Mutating an antibody Fv against a Eubacteriales zinc-dependent hydrolase

The starting design is an antibody Fv that sits across several surface loops of its target, a Zn-dependent hydrolase of the beta-lactamase fold from Eubacteriales. The structures and all changes in binding described here come from prediction, not measurement.

Target sequence, possibly one domain of the protein: MEIAWLGHSSFLIKDSRNRLILTDPFNDQVGYETYKGNANFVTISHSHFDHAYTDEVKGNPKIINTPGNYNFDDLNIIGVNSYHDKQLGAVRGKNIIFIIEVDGYRICHLGDLGYILSDEEVTALGAIDVLLVPVGGNFTINGVEAKKLCEKINSHLIIPMHYKTPLLSFPIDGVENFISAIKNGERLQNNTLKLESKLTENNNVKILTAN

Starting Fv: VH: QVQLQQSDAELVKPGASVKISCKASGYTFTDYQMHWAKQKPEQGLEWIGYIIVVNGKTKYNEKFKGKATLTADKSSSTAYMQLNSLTSEDSAVYFCKREPDGHWGQGTTLTVSS VL: DIQMTQSPASLSVSVGETVTITCRASENINLFIAWYQQKQGKSPQLLVYATDILEDGVPSRFSGSGSGTQYSLKINSLQSEDFGSYYCQHYSRLPQTFGGGTRLEIK

Predicted complex (target, then binder):
């Protein structure tokens, strides 16, 4: 299985059966190159244009933009309600946390989560192998909040997302506050991780480079 | 402190070209996008386009495709906008602005005489 | 393209009054709106972005609100330095567009 960071909150997950799962595709306003390839499935955490631009995606993908349990043979996608703020969605609206079960991994994409999940909410997620966590603040949890949430979830692998880079047009924090808070992280020079075996370490942070 | 210093006012003839500069200081030039806007007297603002300084990628408002060309010189921390085939409709004040946090240059007045 | 309809076009008010300026977008802009102040002969200055986030250094008497297609900038207890022109701008997709502006004048 491969996970590639396309920038912002968009990842391309390629499973062992060569199925393509695309998360939160964004439009030209965001600053990164928009995704123009094929996908079998697209998950959309919320309807903002920086997470829900499917116009250029090829392959007639199944669009998953509501909470629920979606089963596709040996691939499961679980959408869990949450909020894009600390006021139960009153300011920024709803947010869907997606858990993608594929190739024996549970990959959790937090979307634009605006608060630290309660212990009950964390328990409801179940065991998480790969956590895709926003760290940019202002519109999401910030680096310090993300560190606290990562410790509550206790996943094996953590990939920060939704933070300031030279390509991004949004006024949010860089990844540095998160790195400083969690005191962990390997900067990788590429955008792709290959997962081939069972993950055993906890809270292992990988910082990908988007193209 | 962030500063965007634009080139001086221009008076040009119809059909000519002009290149407006925007020199950045007080921050890392390659960490931000540079946007450009047009303002005619007593009128609103129009977004022209942007350049991502680190990689040179540009996007333009369709109204300005073929009219405007955006470039950046990393070594001098300077962004440029070239305007071609000038007409009286191009007479305006032109601004550069740093995105995402909205610092603006002082503006460059272009007068196309004739 | 998304059109931003800003109102009123001009407003004559006294110091100490509360002012509300509105922008209507021709389609949902999902909170991706900024507000600018422009003094005569000067460049615009960012006041608010993302609907309701104040730029650093902007006085707390300024506030933004709205959702969907309807957005507002509010100035509580107007000060003499607040007179000038105000513009909204969406940045939800390309091209970005501005409202037509509101000239705020002393009564």

Numbering runs sequentially along each chain, not by an antibody scheme. The heavy chain covers the target's loop from Lys164 to Pro171 and reaches across to its Asp28, Gly31 and Glu33. The light chain shares target Phe170 and Pro171, and also meets Asn27 to Gln29, His48, Phe49, Arg92 and Phe139. Each round mutates the best design so far, the incumbent, and is compared with it.

Round 1 combines light-chain N28L, Y91W and L94M, and ranks far worse. Light-chain Asn28 has no steady contact to begin with, but Tyr91 rests on target Phe170, and Leu94 on target Asp28 and Gln29. The variant cannot be placed reliably. Tryptophan may be too bulky here, though any of the mutations could be responsible.

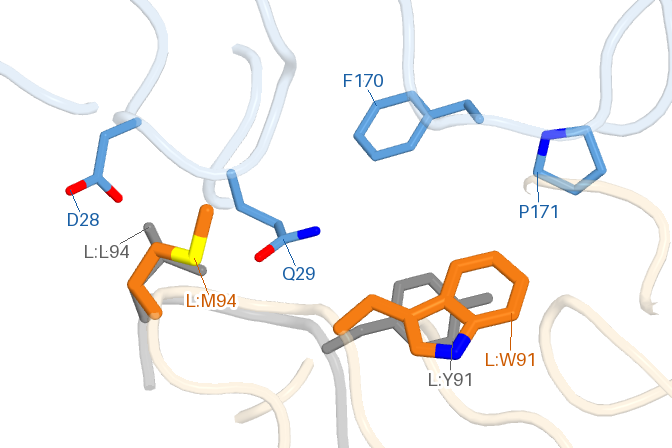
Light-chain Y91W and L94M near target Asp28, Gln29, Phe170 and Pro171, with old side chains gray, new ones orange and target residues blue. In every panel, a dashed line is a polar contact in that particular model; some don't hold up in repeat predictions, and the text doesn't count them.

Round 2 pairs heavy-chain I52Y with light-chain L94M, and the modelled interface deteriorates sharply. Heavy-chain Ile52 lies against target Gly31 and Leu167, where a long, rigid ring might not fit. With no dependable pose that remains a guess, and L94M, shared with round 1, is also a suspect.

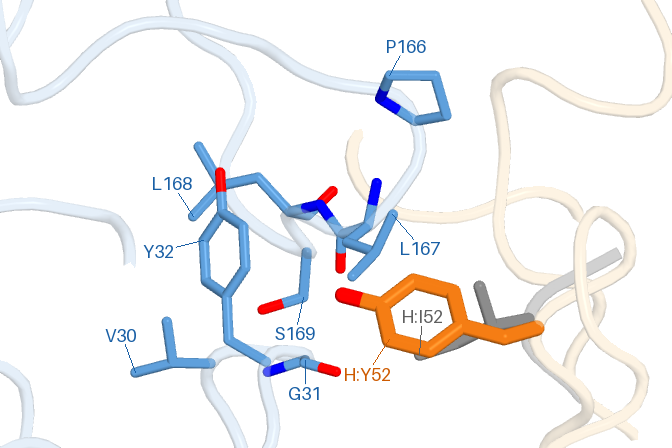
Heavy-chain I52Y, laid onto the earlier design's pose, near target Gly31, Pro166 and Leu167.

With heavy-chain V54D and light-chain F32Y, round 3 is predicted to bind much more weakly. Heavy-chain Val54 touches target Pro166, and light-chain Phe32 touches target His48 and Phe170. Both mutations add polarity to a packing contact, and aspartate is a poor partner for a proline ring. The new pose is too uncertain to separate their effects.

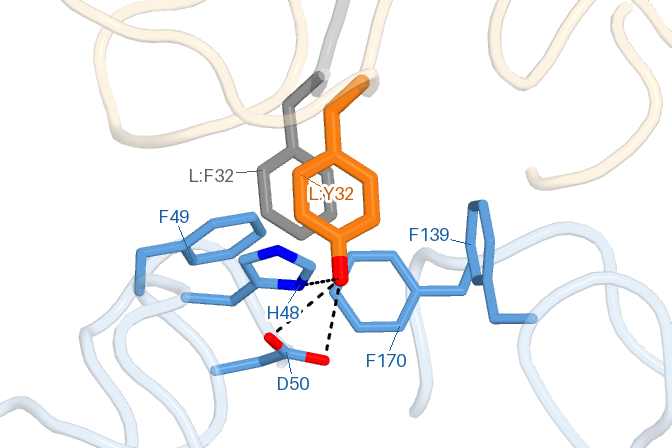
Light-chain F32Y near target His48, Phe49 and Phe170.

Round 4 brings heavy-chain Q33S and light-chain N30D, and predicted affinity decreases steeply. Heavy-chain Gln33 hydrogen-bonds to the backbone of target Leu167 and leans on Ser169, while light-chain Asn30 rests on target His48. Serine is probably too short to make glutamine's bond, but no clear binding mode emerges to confirm this.

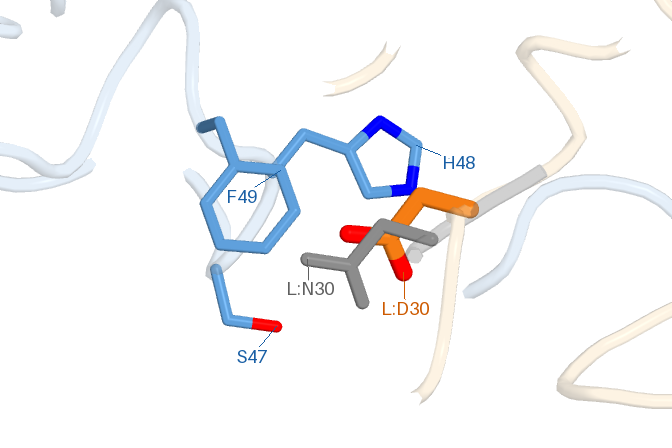
Light-chain N30D near target Ser47, His48 and Phe49.

In round 5, heavy-chain D31I with light-chain Y91F is computed to be strongly unfavorable. Heavy-chain Asp31 bonds to target Lys164 through its own backbone, which isoleucine could in principle also do. Phenylalanine keeps the ring that meets target Phe170. The old contacts thus offer little explanation, and the new ones cannot be modelled with confidence.

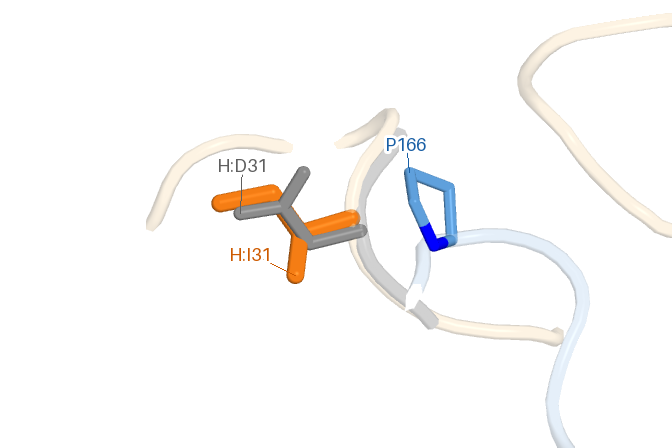
Heavy-chain D31I near target Pro166.

Round 6 makes one mutation, light-chain D52K, and ranks far worse. Light-chain Asp52 forms a salt bridge with target Arg92, and the variant has no trustworthy pose. Replacing an attraction with two neighboring positive charges is the likely cause. The starting design is still the incumbent.

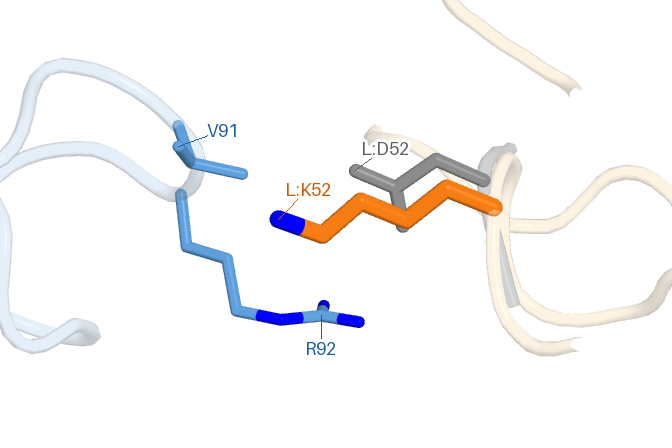
Light-chain D52K near target Val91 and Arg92.

Round 7 tries heavy-chain Y50R, and the modelled interface improves. Heavy-chain Tyr50 hydrogen-bonds to the backbone of target Asp28, whereas arginine only grazes Asp28 and Gly31, so direct contacts do not explain the gain. A positive charge may suit the acidic surroundings of target Asp28 and Glu33. This variant becomes the incumbent.

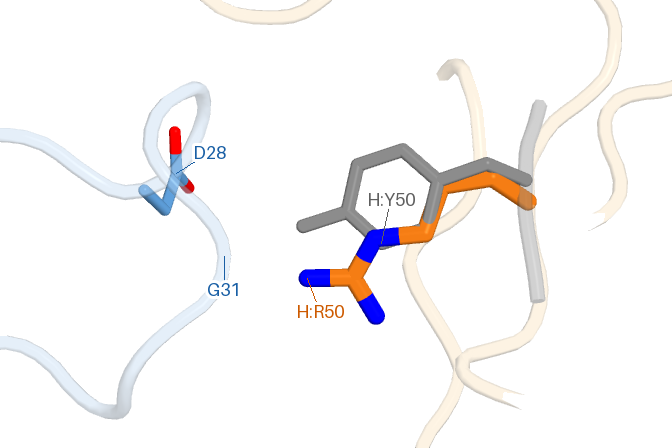
Heavy-chain Y50R near target Asp28 and Gly31.

Light-chain L31Y, A50G and S92W make up round 8, and predicted affinity decreases greatly. At light-chain position 31, packing on target Arg92 gives way to a hydrogen bond with the backbone of Val91. Glycine loses the alanine's contact with target Phe139 and only brushes Arg92. Tryptophan keeps the serine's backbone bond to target Asn27 and its contact with Phe49, and adds His48. The new contacts apparently fail to make up for lost packing or added bulk, though no single mutation can be blamed.

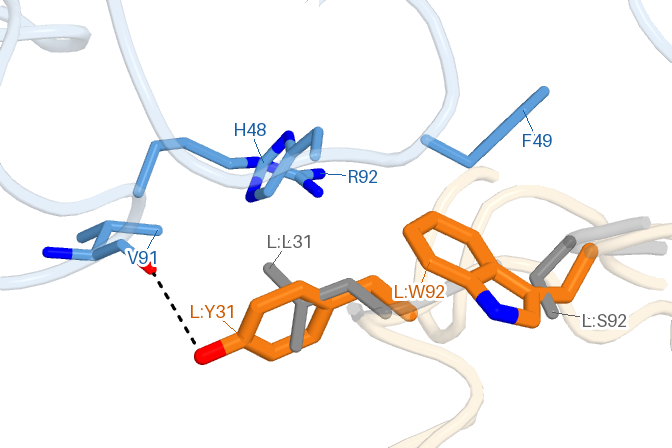
Light-chain S92W and L31Y near target His48, Phe49, Val91 and Arg92.

Round 9 combines the heavy-chain reversion R50Y with light-chain I53A and Y91F, and is predicted to bind more weakly. Heavy-chain Tyr50 regains its bond to the backbone of target Asp28. Light-chain Phe91 settles on target Phe170, where the incumbent's tyrosine only skims Gln29 and Phe49, but light-chain Ala53 loses the isoleucine's contact with target Phe139. Undoing round 7 could account for the decline, with the shorter side chain perhaps contributing.

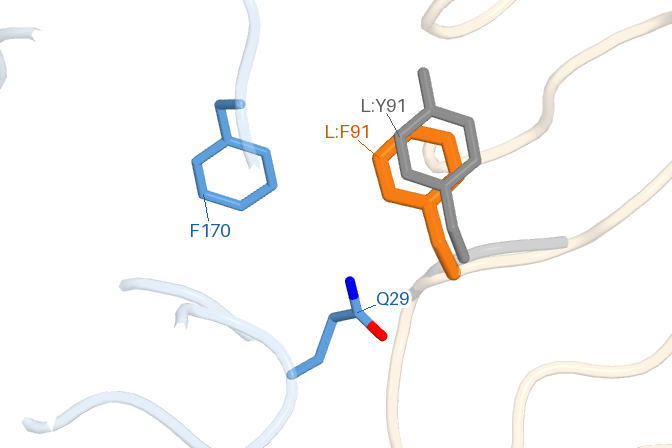
Light-chain Y91F near target Gln29 and Phe170.

Round 10, heavy-chain P100A with light-chain N30D, ranks better. Heavy-chain Pro100 lies against target Lys164, Ser169, Phe170 and Pro171, while alanine touches Ser169 and Pro171 only lightly. Light-chain Asp30 stays on target His48 and adds a hydrogen bond to the backbone of Phe49. That bond could help, as could freeing the heavy-chain loop from proline's rigidity. Both mutations enter the incumbent, which also makes Q33S the likelier problem in round 4.

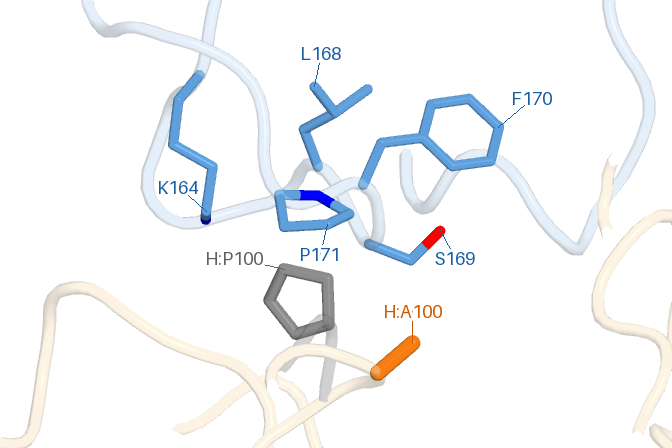
Heavy-chain P100A near target Lys164, Ser169, Phe170 and Pro171.

Light-chain I53M, in round 11, leaves predicted affinity about the same. The isoleucine, now resting on target Asn138, gives way to a methionine with no steady contact, while heavy-chain Asp101 gains one with target Pro171. Light-chain position 53 seems to contribute little in this background. The incumbent stays.

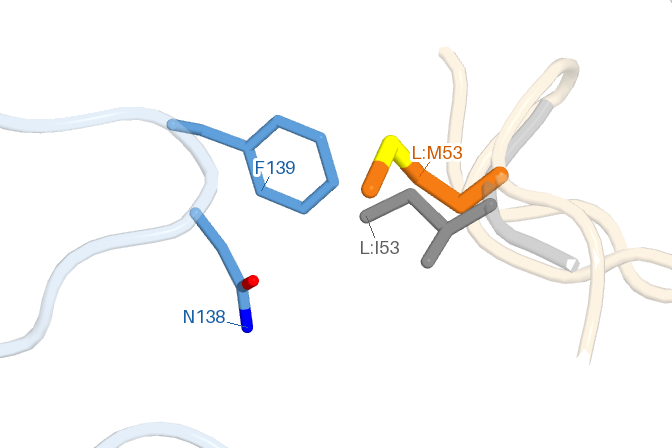
Light-chain I53M near target Asn138 and Phe139.

Round 12 pairs heavy-chain D31Y with light-chain A50S, and is computed to be roughly neutral. Heavy-chain Tyr31 keeps the backbone bond to target Lys164, adds a bond to that residue's backbone, and spreads over Lys164, Thr165 and Pro166. Light-chain Ser50 meets target Phe139 as alanine does. The extra contact brings no net gain, perhaps because an acid near the lysine is lost, and neither mutation is kept.

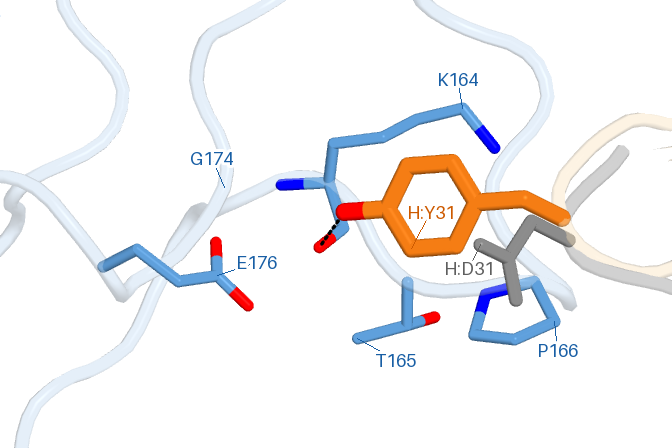
Heavy-chain D31Y near target Lys164, Thr165 and Pro166.

Round 13 introduces heavy-chain K57R and D101K with light-chain Y91F, and is predicted to bind more tightly. Heavy-chain Arg57 keeps the lysine's salt bridge to target Glu33 and adds a hydrogen bond to the backbone of Asn211, as its branched guanidinium group allows. Heavy-chain Lys101 lies against target Pro171, which the aspartate hardly reaches. Light-chain Phe91 stays on target Phe170 but lacks the backbone bond to Gln29 that the tyrosine has acquired. Elsewhere, light-chain Asp30 loses its bond to target Phe49, and light-chain Phe32 leaves target Phe170. The heavy-chain gains plausibly outweigh these losses, but the credit cannot be divided. All three mutations join the incumbent.

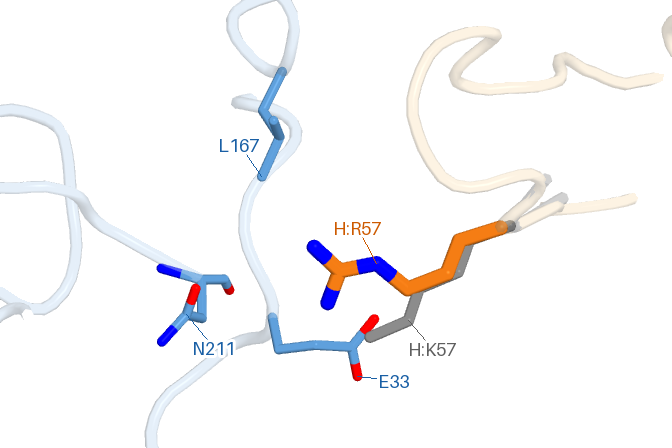
Heavy-chain K57R near target Glu33, Leu167 and Asn211.

Round 14 tests light-chain F32Y alone, and the modelled interface holds about level. The phenylalanine now makes only glancing contact with target Phe49 and Asp50, and tyrosine sits more fully on Phe49 without a clear benefit. This points toward V54D as the trouble in round 3, although the background has changed. The incumbent is retained.

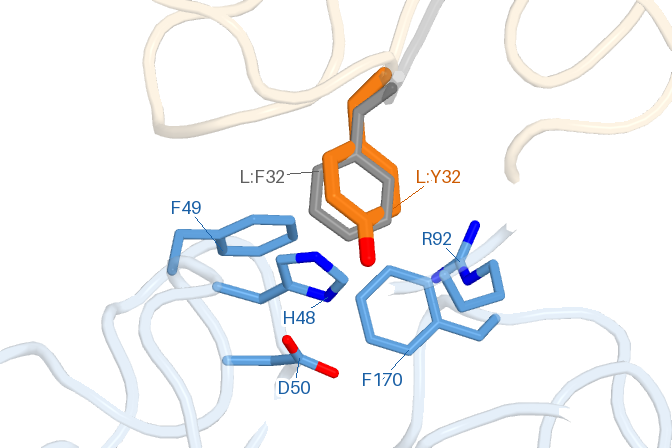
Light-chain F32Y near target His48, Phe49 and Asp50.

The best design overall comes from round 13. It carries heavy-chain Y50R, K57R, P100A and D101K and light-chain N30D and Y91F, ranks far better than the start, and has a confidently predicted interface.

Final Fv: VH: QVQLQQSDAELVKPGASVKISCKASGYTFTDYQMHWAKQKPEQGLEWIGRIIVVNGRTKYNEKFKGKATLTADKSSSTAYMQLNSLTSEDSAVYFCKREAKGHWGQGTTLTVSS VL: DIQMTQSPASLSVSVGETVTITCRASENIDLFIAWYQQKQGKSPQLLVYATDILEDGVPSRFSGSGSGTQYSLKINSLQSEDFGSYYCQHFSRLPQTFGGGTRLEIK

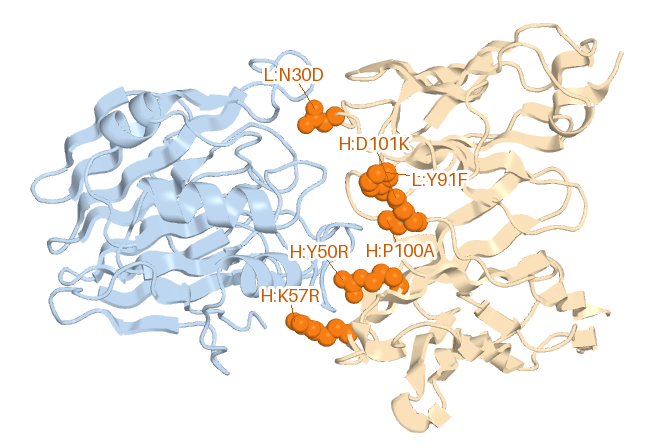
The whole final complex, with the target pale blue, the binder pale orange and side chains that differ from the start as orange spheres.

The predictions favor a binder that holds the target's Lys164 to Pro171 loop with mixed chemistry. Target Lys164 takes a backbone bond from heavy-chain Asp31, packing from Tyr32 and a salt bridge from Glu99. Heavy-chain Gln33 supplies a polar side chain long enough to reach the backbone of target Leu167, while aliphatic Ile52 and Val54 cover target Leu167 and Pro166. Target Phe170 pairs with an aromatic ring at light-chain 91, and target Pro171 with heavy-chain Ala100 and Lys101 and light-chain Tyr49.

Near target Asp28 and Glu33, the predictions favor arginine at heavy-chain 50 and 57, although only the first is tested alone and it makes no steady contact. Light-chain Ser92, Leu94 and Gln96 hold target Asn27 to Gln29, and light-chain Asp30 and Ala50 rest on target His48 and Phe139.

The clearest thing to avoid is a positive charge at light-chain 52, facing target Arg92, even though the original salt bridge is absent from the final model. On weaker evidence from combined mutations, the predictions also disfavor shortening heavy-chain Gln33, charging Val54, enlarging Ile52, and placing tryptophan at light-chain 91 or 92 or methionine at 94. Extra contact alone is a poor guide to predicted affinity on this surface.